# Side-chain replacements in a minibinder against a DUF3576 domain-containing protein

The starting design was a three-helix minibinder of 85 residues, modelled against a DUF3576 domain-containing protein.

Target sequence: MRLRLAAAAAVAIILSGCTTTEEANTVIQSRWVGQPVEVFFTQYGPPVSEFPMASGNVLYTWRGGDKTRYIAPTYSTPTPAQTTTRTETKETKPGVTVTRTTTTGIYQPQPQMISPPRYEELFCELQITADPSQRIVAIRASNDTDGEGLSFSRCAEVLNAHPQR

Starting binder: SMAEEFFKVALALMRFLVKELLPDPKLAKEAERELKGILDKLYEELAKRMKKAKSSSEKKKEFEKAVLKVADAIVEVIKEKMKQQ

Here is the predicted structure of the unmutated complex.
Amino acid sequence: MRLRLAAAAAVAIILSGCTTTEEANTVIQSRWVGQPVEVFFTQYGPPVSEFPMASGNVLYTWRGGDKTRYIAPTYSTPTPAQTTTRTETKETKPGVTVTRTTTTGIYQPQPQMISPPRYEELFCELQITADPSQRIVAIRASNDTDGEGLSFSRCAEVLNAHPQR
Amino acid sequence: SMAEEFFKVALALMRFLVKELLPDPKLAKEAERELKGILDKLYEELAKRMKKAKSSSEKKKEFEKAVLKVADAIVEVIKEKMKQQ
């Protein structure tokens, strides 16, 4: 019982820290819709592109949080040796016995690489629509990678956009 | 990558629990070997499913399933070895 309770607590803690892009979008929209777009760019940096629309709105593309993450190689676990031990006891002379032990088995001593090392690129890309008064009318993550560690949203990390739980 | 990070943590946790709960070194060695094999298979399955996932929510669902499977495996193997002490 104690072991299952501890395992359940560990699972709950692990799962409570994971933010998805969908959850991050909700927080980002709640925080920024209606605000001047200049406040966003002052805080997080300028957009990488802008596209004026016929309505008078401007679509900004913003990108941030670029990071290269190293993924170390993984290796197989060597199979432990399987051995068979045979013990024979034989009387070689009156009152003298000899015990012989023979061990045979298969041994595989070396781990094998199963995943090579590699690099992953992390980033958050947003599409931000501002109206002619330069207020945000729409904002969403258009391209969002996983975050560092146990996170499914780089945007959540970069913008601190985690749902309250 | 998420799968790799989680399973690195899972292996470290498994080794810690085996050492804490199985004082017999033979049983600890057996448990670690069995759990490493199970965790390797669960890692491959999670990596495949996350590669197929089309949204962050699908990735989270597959991750949640894998976390529960890993927790179950660790508990079951350690409980089985504890019975042998």

Most contacts came from the binder's third helix. Its F63, V67, V75 and I78 lay along a hydrophobic stretch that included target L3, V11, I14 and L15, while its K59 and K60 formed salt bridges with target D146 and E23. On helix 1, binder M2 rested against the target loop from L150 to F152, and binder E4 paired with target R118. Helix 2 reached target T77, P80 and F152.

All structures and binding outcomes here were computed, and none was tested by experiment. Each variant was made from the baseline, meaning the best design up to that point, and compared with it.

## L68M

The L68M variant was set against the starting design, and its predicted binding was about the same. On binder helix 3, leucine only grazed target V11, and the more flexible methionine did likewise. Neither hydrophobic side chain engaged the target much, and L68 was kept.

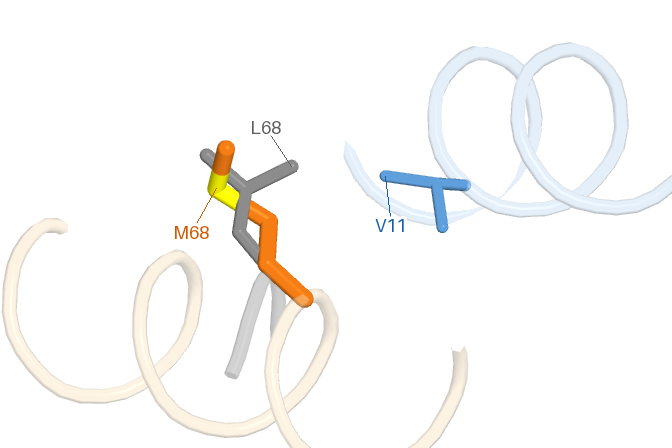
L68M near target V11, with the old side chain in gray, the new one in orange and the target in blue. Only one of the repeated predictions is pictured each time, with dashes for its possible hydrogen bonds; the text counts only contacts that most of the models share.

## E5K

When E5K was introduced, the computed verdict was no real change. Glutamate on binder helix 1 had brushed target R69 and L150. Lysine made a hydrogen bond to the backbone of target E148 but brought its positive charge close to R69. The two effects may have cancelled, and E5 stayed.

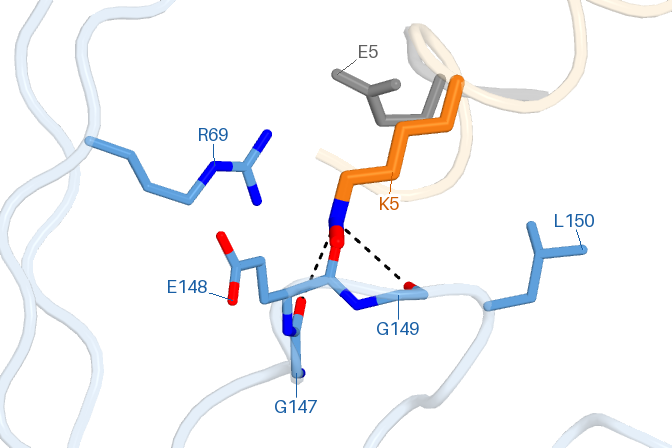
E5K with target R69 and the stretch from G147 to L150.

## E4D

The binder was altered by E4D, and its predicted grip tightened. Aspartate, one methylene shorter than glutamate, preserved the salt bridge from helix 1 to target R118 and added packing against target I71, although it sat near the like charge of target E120.

Elsewhere, the backbone of binder S1 gained a hydrogen bond to E120, binder D40 and Y43 settled against target I114 and S115, and binder K36 lost its packing against target T77. The shorter side chain may have allowed a better fit across both helices. E4D was carried forward.

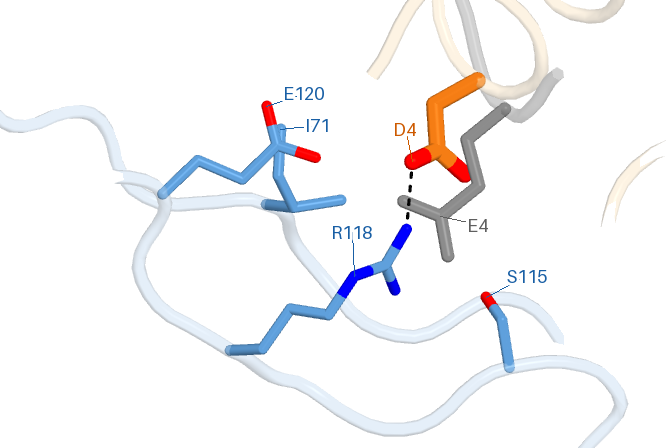
E4D among target I71, S115, R118 and E120.

## E64L

Set against the new baseline, E64L was inferior in predicted binding. Glutamate on helix 3 had leaned on target L15, as a charged residue can through its methylene groups. Leucine might seem the natural partner for L15, yet it found no consistent contact. Binder M50 also lost target F152, and binder F63 lost target I14 and C18, suggesting a wider shift in the fit. E64 was retained.

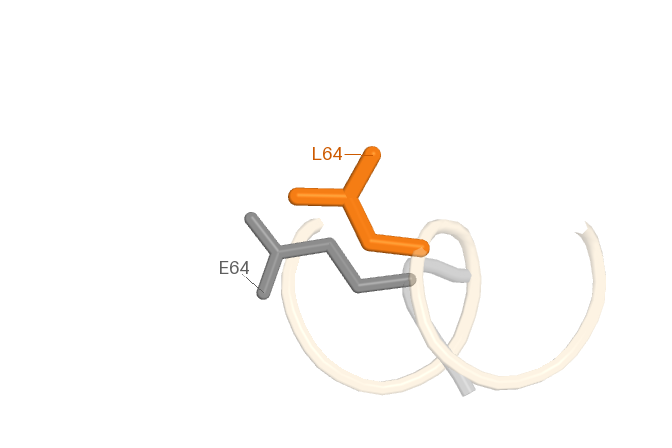
E64L, with the old binder laid onto the new pose and no target residue near enough to draw.

## K36Y

With K36Y introduced, the modelled verdict was impairment. In the baseline, this helix 2 lysine donated a hydrogen bond to the backbone of target Y75, whereas tyrosine merely skimmed target T77. Binder V9 gained target I14 and binder F63 traded target C18 for L150, while binder Y43 lost target I114. The rigid ring probably suited this loop less well than a flexible, positively charged chain, and K36 stayed.

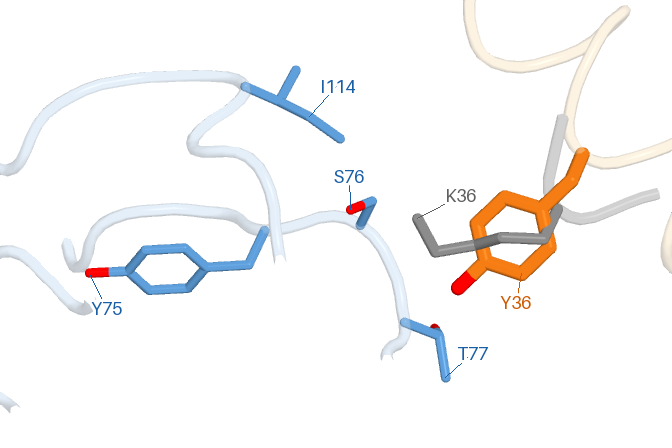
K36Y beside target Y75, S76, T77 and I114.

## P25E

The P25E replacement left the predicted grip much as it was. Neither proline nor glutamate at this helix 2 position made lasting contact with the target, which probably explains why the added charge and backbone freedom mattered little. The baseline was unchanged.

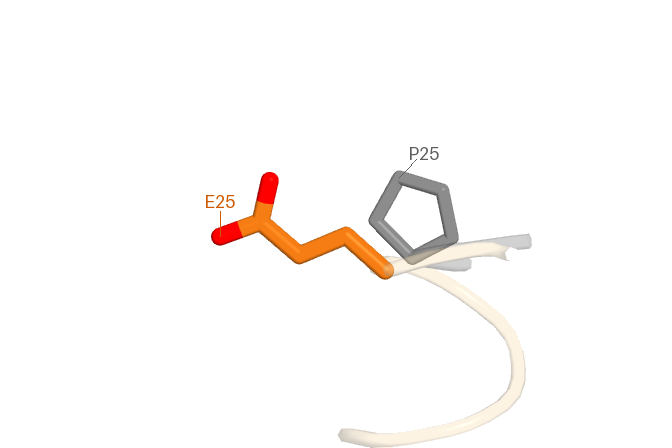
P25E, with no target residue close enough to be shown.

## K59L

Compared with the baseline, K59L was far inferior in predicted binding. Lysine on helix 3 had done two jobs, pairing its charged tip with target D146 and laying its chain against target F152. Leucine offered hydrocarbon but no charge, so loss of the salt bridge is a plausible cause. The variant could not be placed reliably on the target, however, leaving its contacts unknown. K59 was kept.

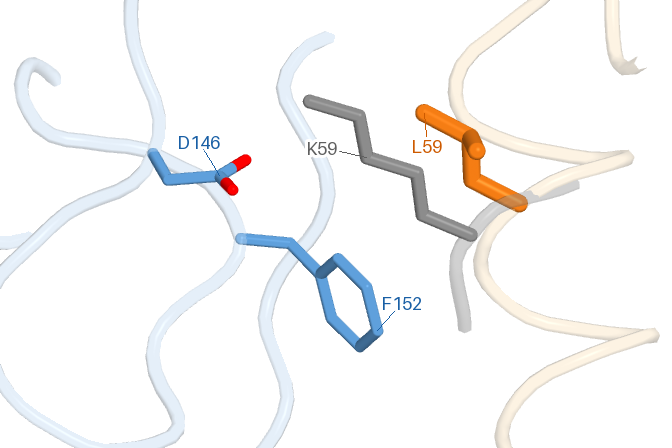
K59L with target D146 and F152.

## F7Y

When F7Y was introduced, the computed verdict was improvement. Phenylalanine on helix 1 had no stable partner on the target, whereas tyrosine rested against target T74. Its hydroxyl extends the ring and makes it more polar, which may have suited this threonine- and serine-rich loop.

Binder M2 and V9 also gained packing against target D146 and I14, and binder K36 formed a hydrogen bond to target T77. F7Y joined E4D in the baseline.

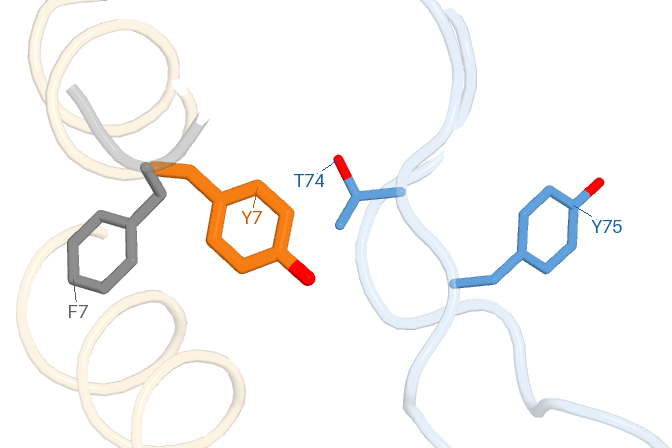
F7Y next to target T74 and Y75.

## V67A

The binder was altered by V67A, and its modelled grip stayed about the same. Valine on helix 3 had nestled against target V11 and L15, while the smaller alanine only just reached V11. The contacts did not explain why losing this packing cost so little. V67 remained.

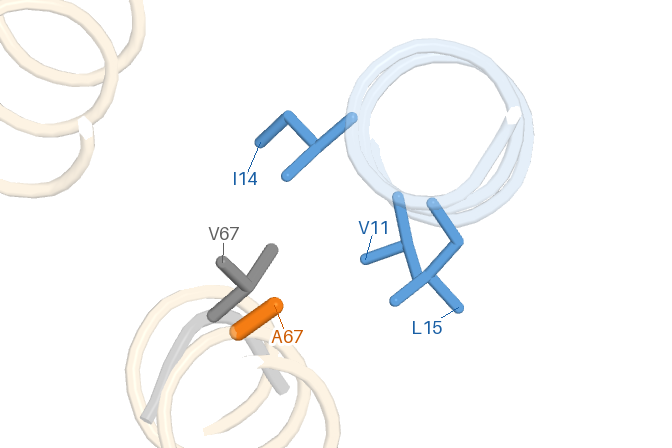
V67A opposite target V11, I14 and L15.

## L21F

The L21F variant was set against the baseline, and its predicted binding was superior. Leucine on helix 1 had contacted target L3, and phenylalanine spread across target R2, L3 and A6. A broad ring can cover the shallow surface beside an alanine and lie along an arginine side chain, which may account for the gain.

Binder L17 also met target A6 and A7, and binder E5 met target G149. Binder K36 lost its hydrogen bond to target T77, and binder M50 parted from target F152. L21F was carried forward with E4D+F7Y.

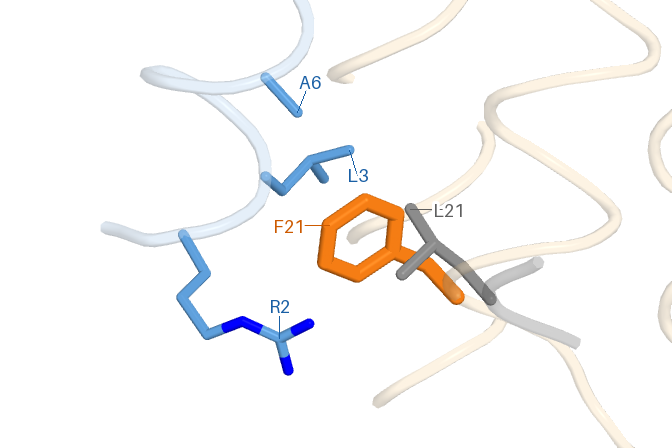
L21F against target R2, L3 and A6.

## K60R

With K60R in place, the predicted verdict was no appreciable change. Arginine reproduced what lysine had done from helix 3: a salt bridge with target E23, a hydrogen bond to the backbone of target C18, and packing against C18, T20 and F152. Binder M50 and F63 picked up target F152 and C18 without evident benefit. Either long, positive side chain seemed to serve, and K60 stayed.

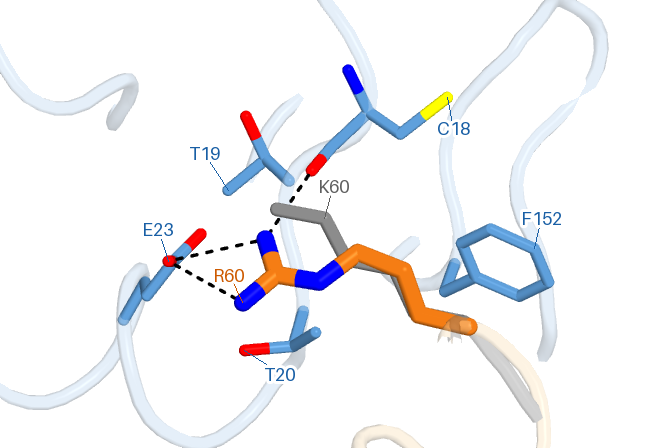
K60R amid target C18, T19, T20, E23 and F152.

## G37P

Altering the binder by G37P kept its computed grip about level. Both glycine and proline made only glancing contact with target T77, and binder M50 regained target F152. Proline often distorts a helix because it lacks a backbone amide hydrogen, and the contacts did not reveal why helix 2 tolerated it. G37 was retained.

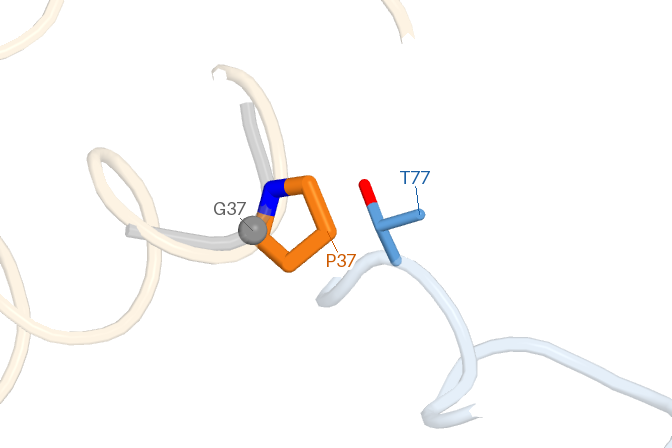
G37P near target T77.

## S1Y

Against the baseline, S1Y was inferior in modelled binding. The binder's N-terminal serine had used its backbone to hydrogen-bond to target E120. Tyrosine instead lay against target R69 and I71 and bonded to the backbone of target G149.

Binder D4 gained hydrogen bonds to target T74 and S115 and escaped the like charge of E120, and binder Y7 reached target S76. Binder E5, however, lost the salt bridge it had by then with R69, along with its packing against G149. The bulky ring may have displaced interactions worth more than those it added. S1 was kept.

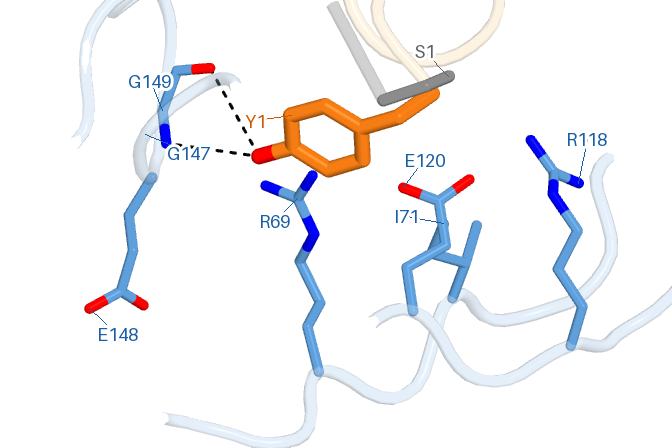
S1Y with target R69, I71, R118, E120 and G147 to G149.

## R33M

When R33M was introduced, the computed verdict was essentially no change. In this baseline, the helix 2 arginine had no persistent target contact, and methionine only brushed target P80. The charge at this edge of the interface appeared to matter little, and R33 stayed.

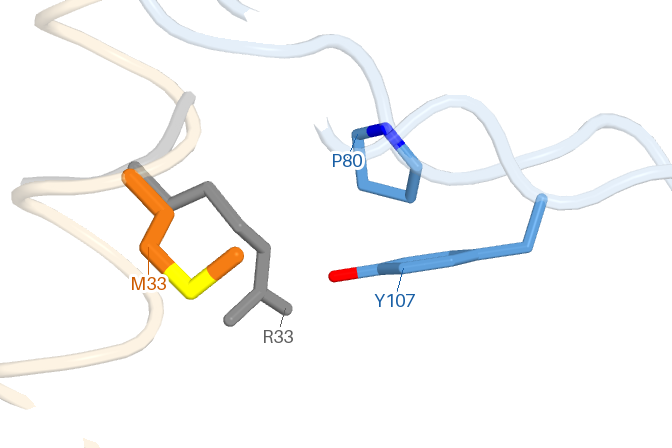
R33M with target P80 and Y107.

## D40S

The binder was altered by D40S, and its predicted grip held roughly steady. Aspartate on helix 2 had sat against target S76 and I114 and hydrogen-bonded to both the backbone and side chain of target T77. The shorter serine scarcely reached these residues. Binder M50 and F63 gained target F152 and C18, so either that packing compensated or the hydrogen bonds were worth little. D40 remained.

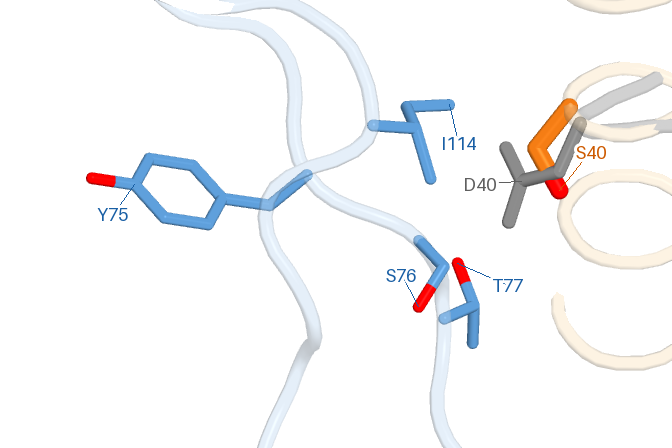
D40S beside target Y75, S76, T77 and I114.

## K36R

Set against the baseline, K36R was indistinguishable in predicted binding. Arginine rested on target T77 just as lysine did, and binder R33, a turn away on helix 2, gained target P80. Taken with K36Y, this suggested that the site accepted a flexible, positive side chain more readily than an aromatic ring. K36 was kept.

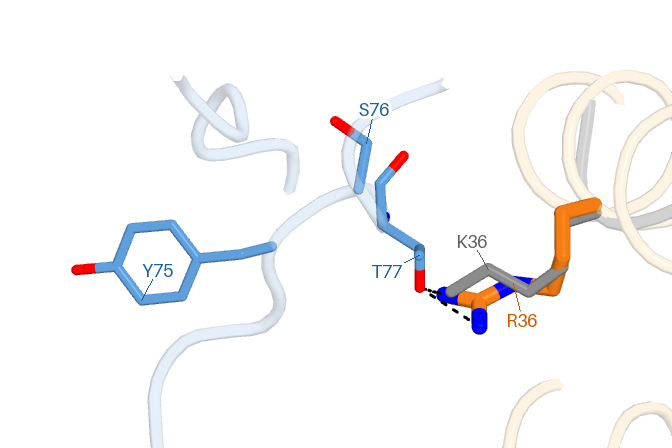
K36R near target Y75, S76 and T77, with the old binder laid onto the new pose.

## D40E

With D40E introduced, the modelled verdict was little change. The longer glutamate preserved aspartate's hydrogen bonds to target T77 and its contacts with target S76 and I114. It added packing against T77, and binder M50 regained target F152. Since serine, aspartate and glutamate fared alike, neither length nor charge seemed decisive at this helix 2 position. The baseline stood.

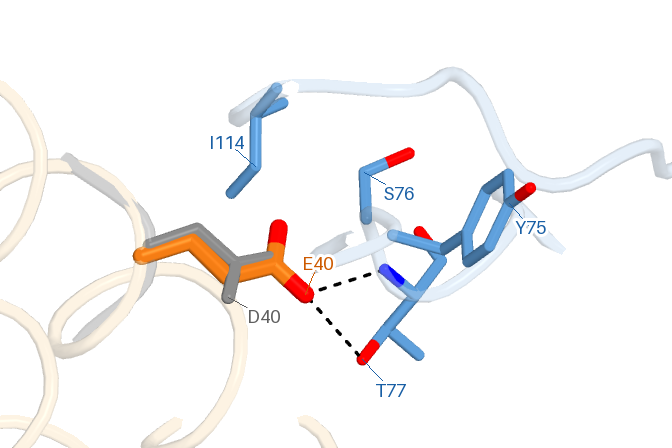
D40E alongside target Y75, S76, T77 and I114.

## The final design: E4D+F7Y+L21F

The best design carried E4D+F7Y+L21F, all on helix 1. Its predicted binding was far better than that of the start, and its interface was modelled with confidence.

Final binder: SMADEFYKVALALMRFLVKEFLPDPKLAKEAERELKGILDKLYEELAKRMKKAKSSSEKKKEFEKAVLKVADAIVEVIKEKMKQQ

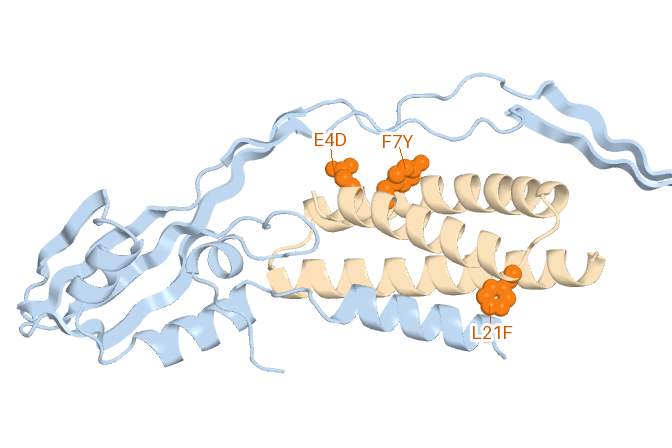
The whole final complex, with the target in pale blue, the binder in pale orange and the side chains of E4D+F7Y+L21F as orange spheres.

## What this target wants from a binder

The predictions favored a binder that laid helix 3 along the target's hydrophobic N-terminal helix, through F63, V67, V75 and I78, and met nearby target acids with positive side chains. Lysine at binder position 59, facing target D146, was strongly preferred to leucine, while lysine or arginine served at position 60, facing target E23.

On helix 1, they favored a short acid at position 4 beside target R118, tyrosine at 7 against target T74, and phenylalanine at 21 over target R2, L3 and A6. Helix 2 met the target loops through K36, D40, Y43 and E44, with lysine or arginine suiting position 36 and several polar residues suiting 40. Binder positions 5, 25, 33, 37, 67 and 68 tolerated the one replacement tried at each.

The predictions disfavored leucine in place of binder K59 or E64, and tyrosine in place of binder S1 or K36. Added bulk was favored where it extended packing from an already nonpolar position on helix 1, and disfavored where it displaced an existing hydrogen bond from the replaced residue.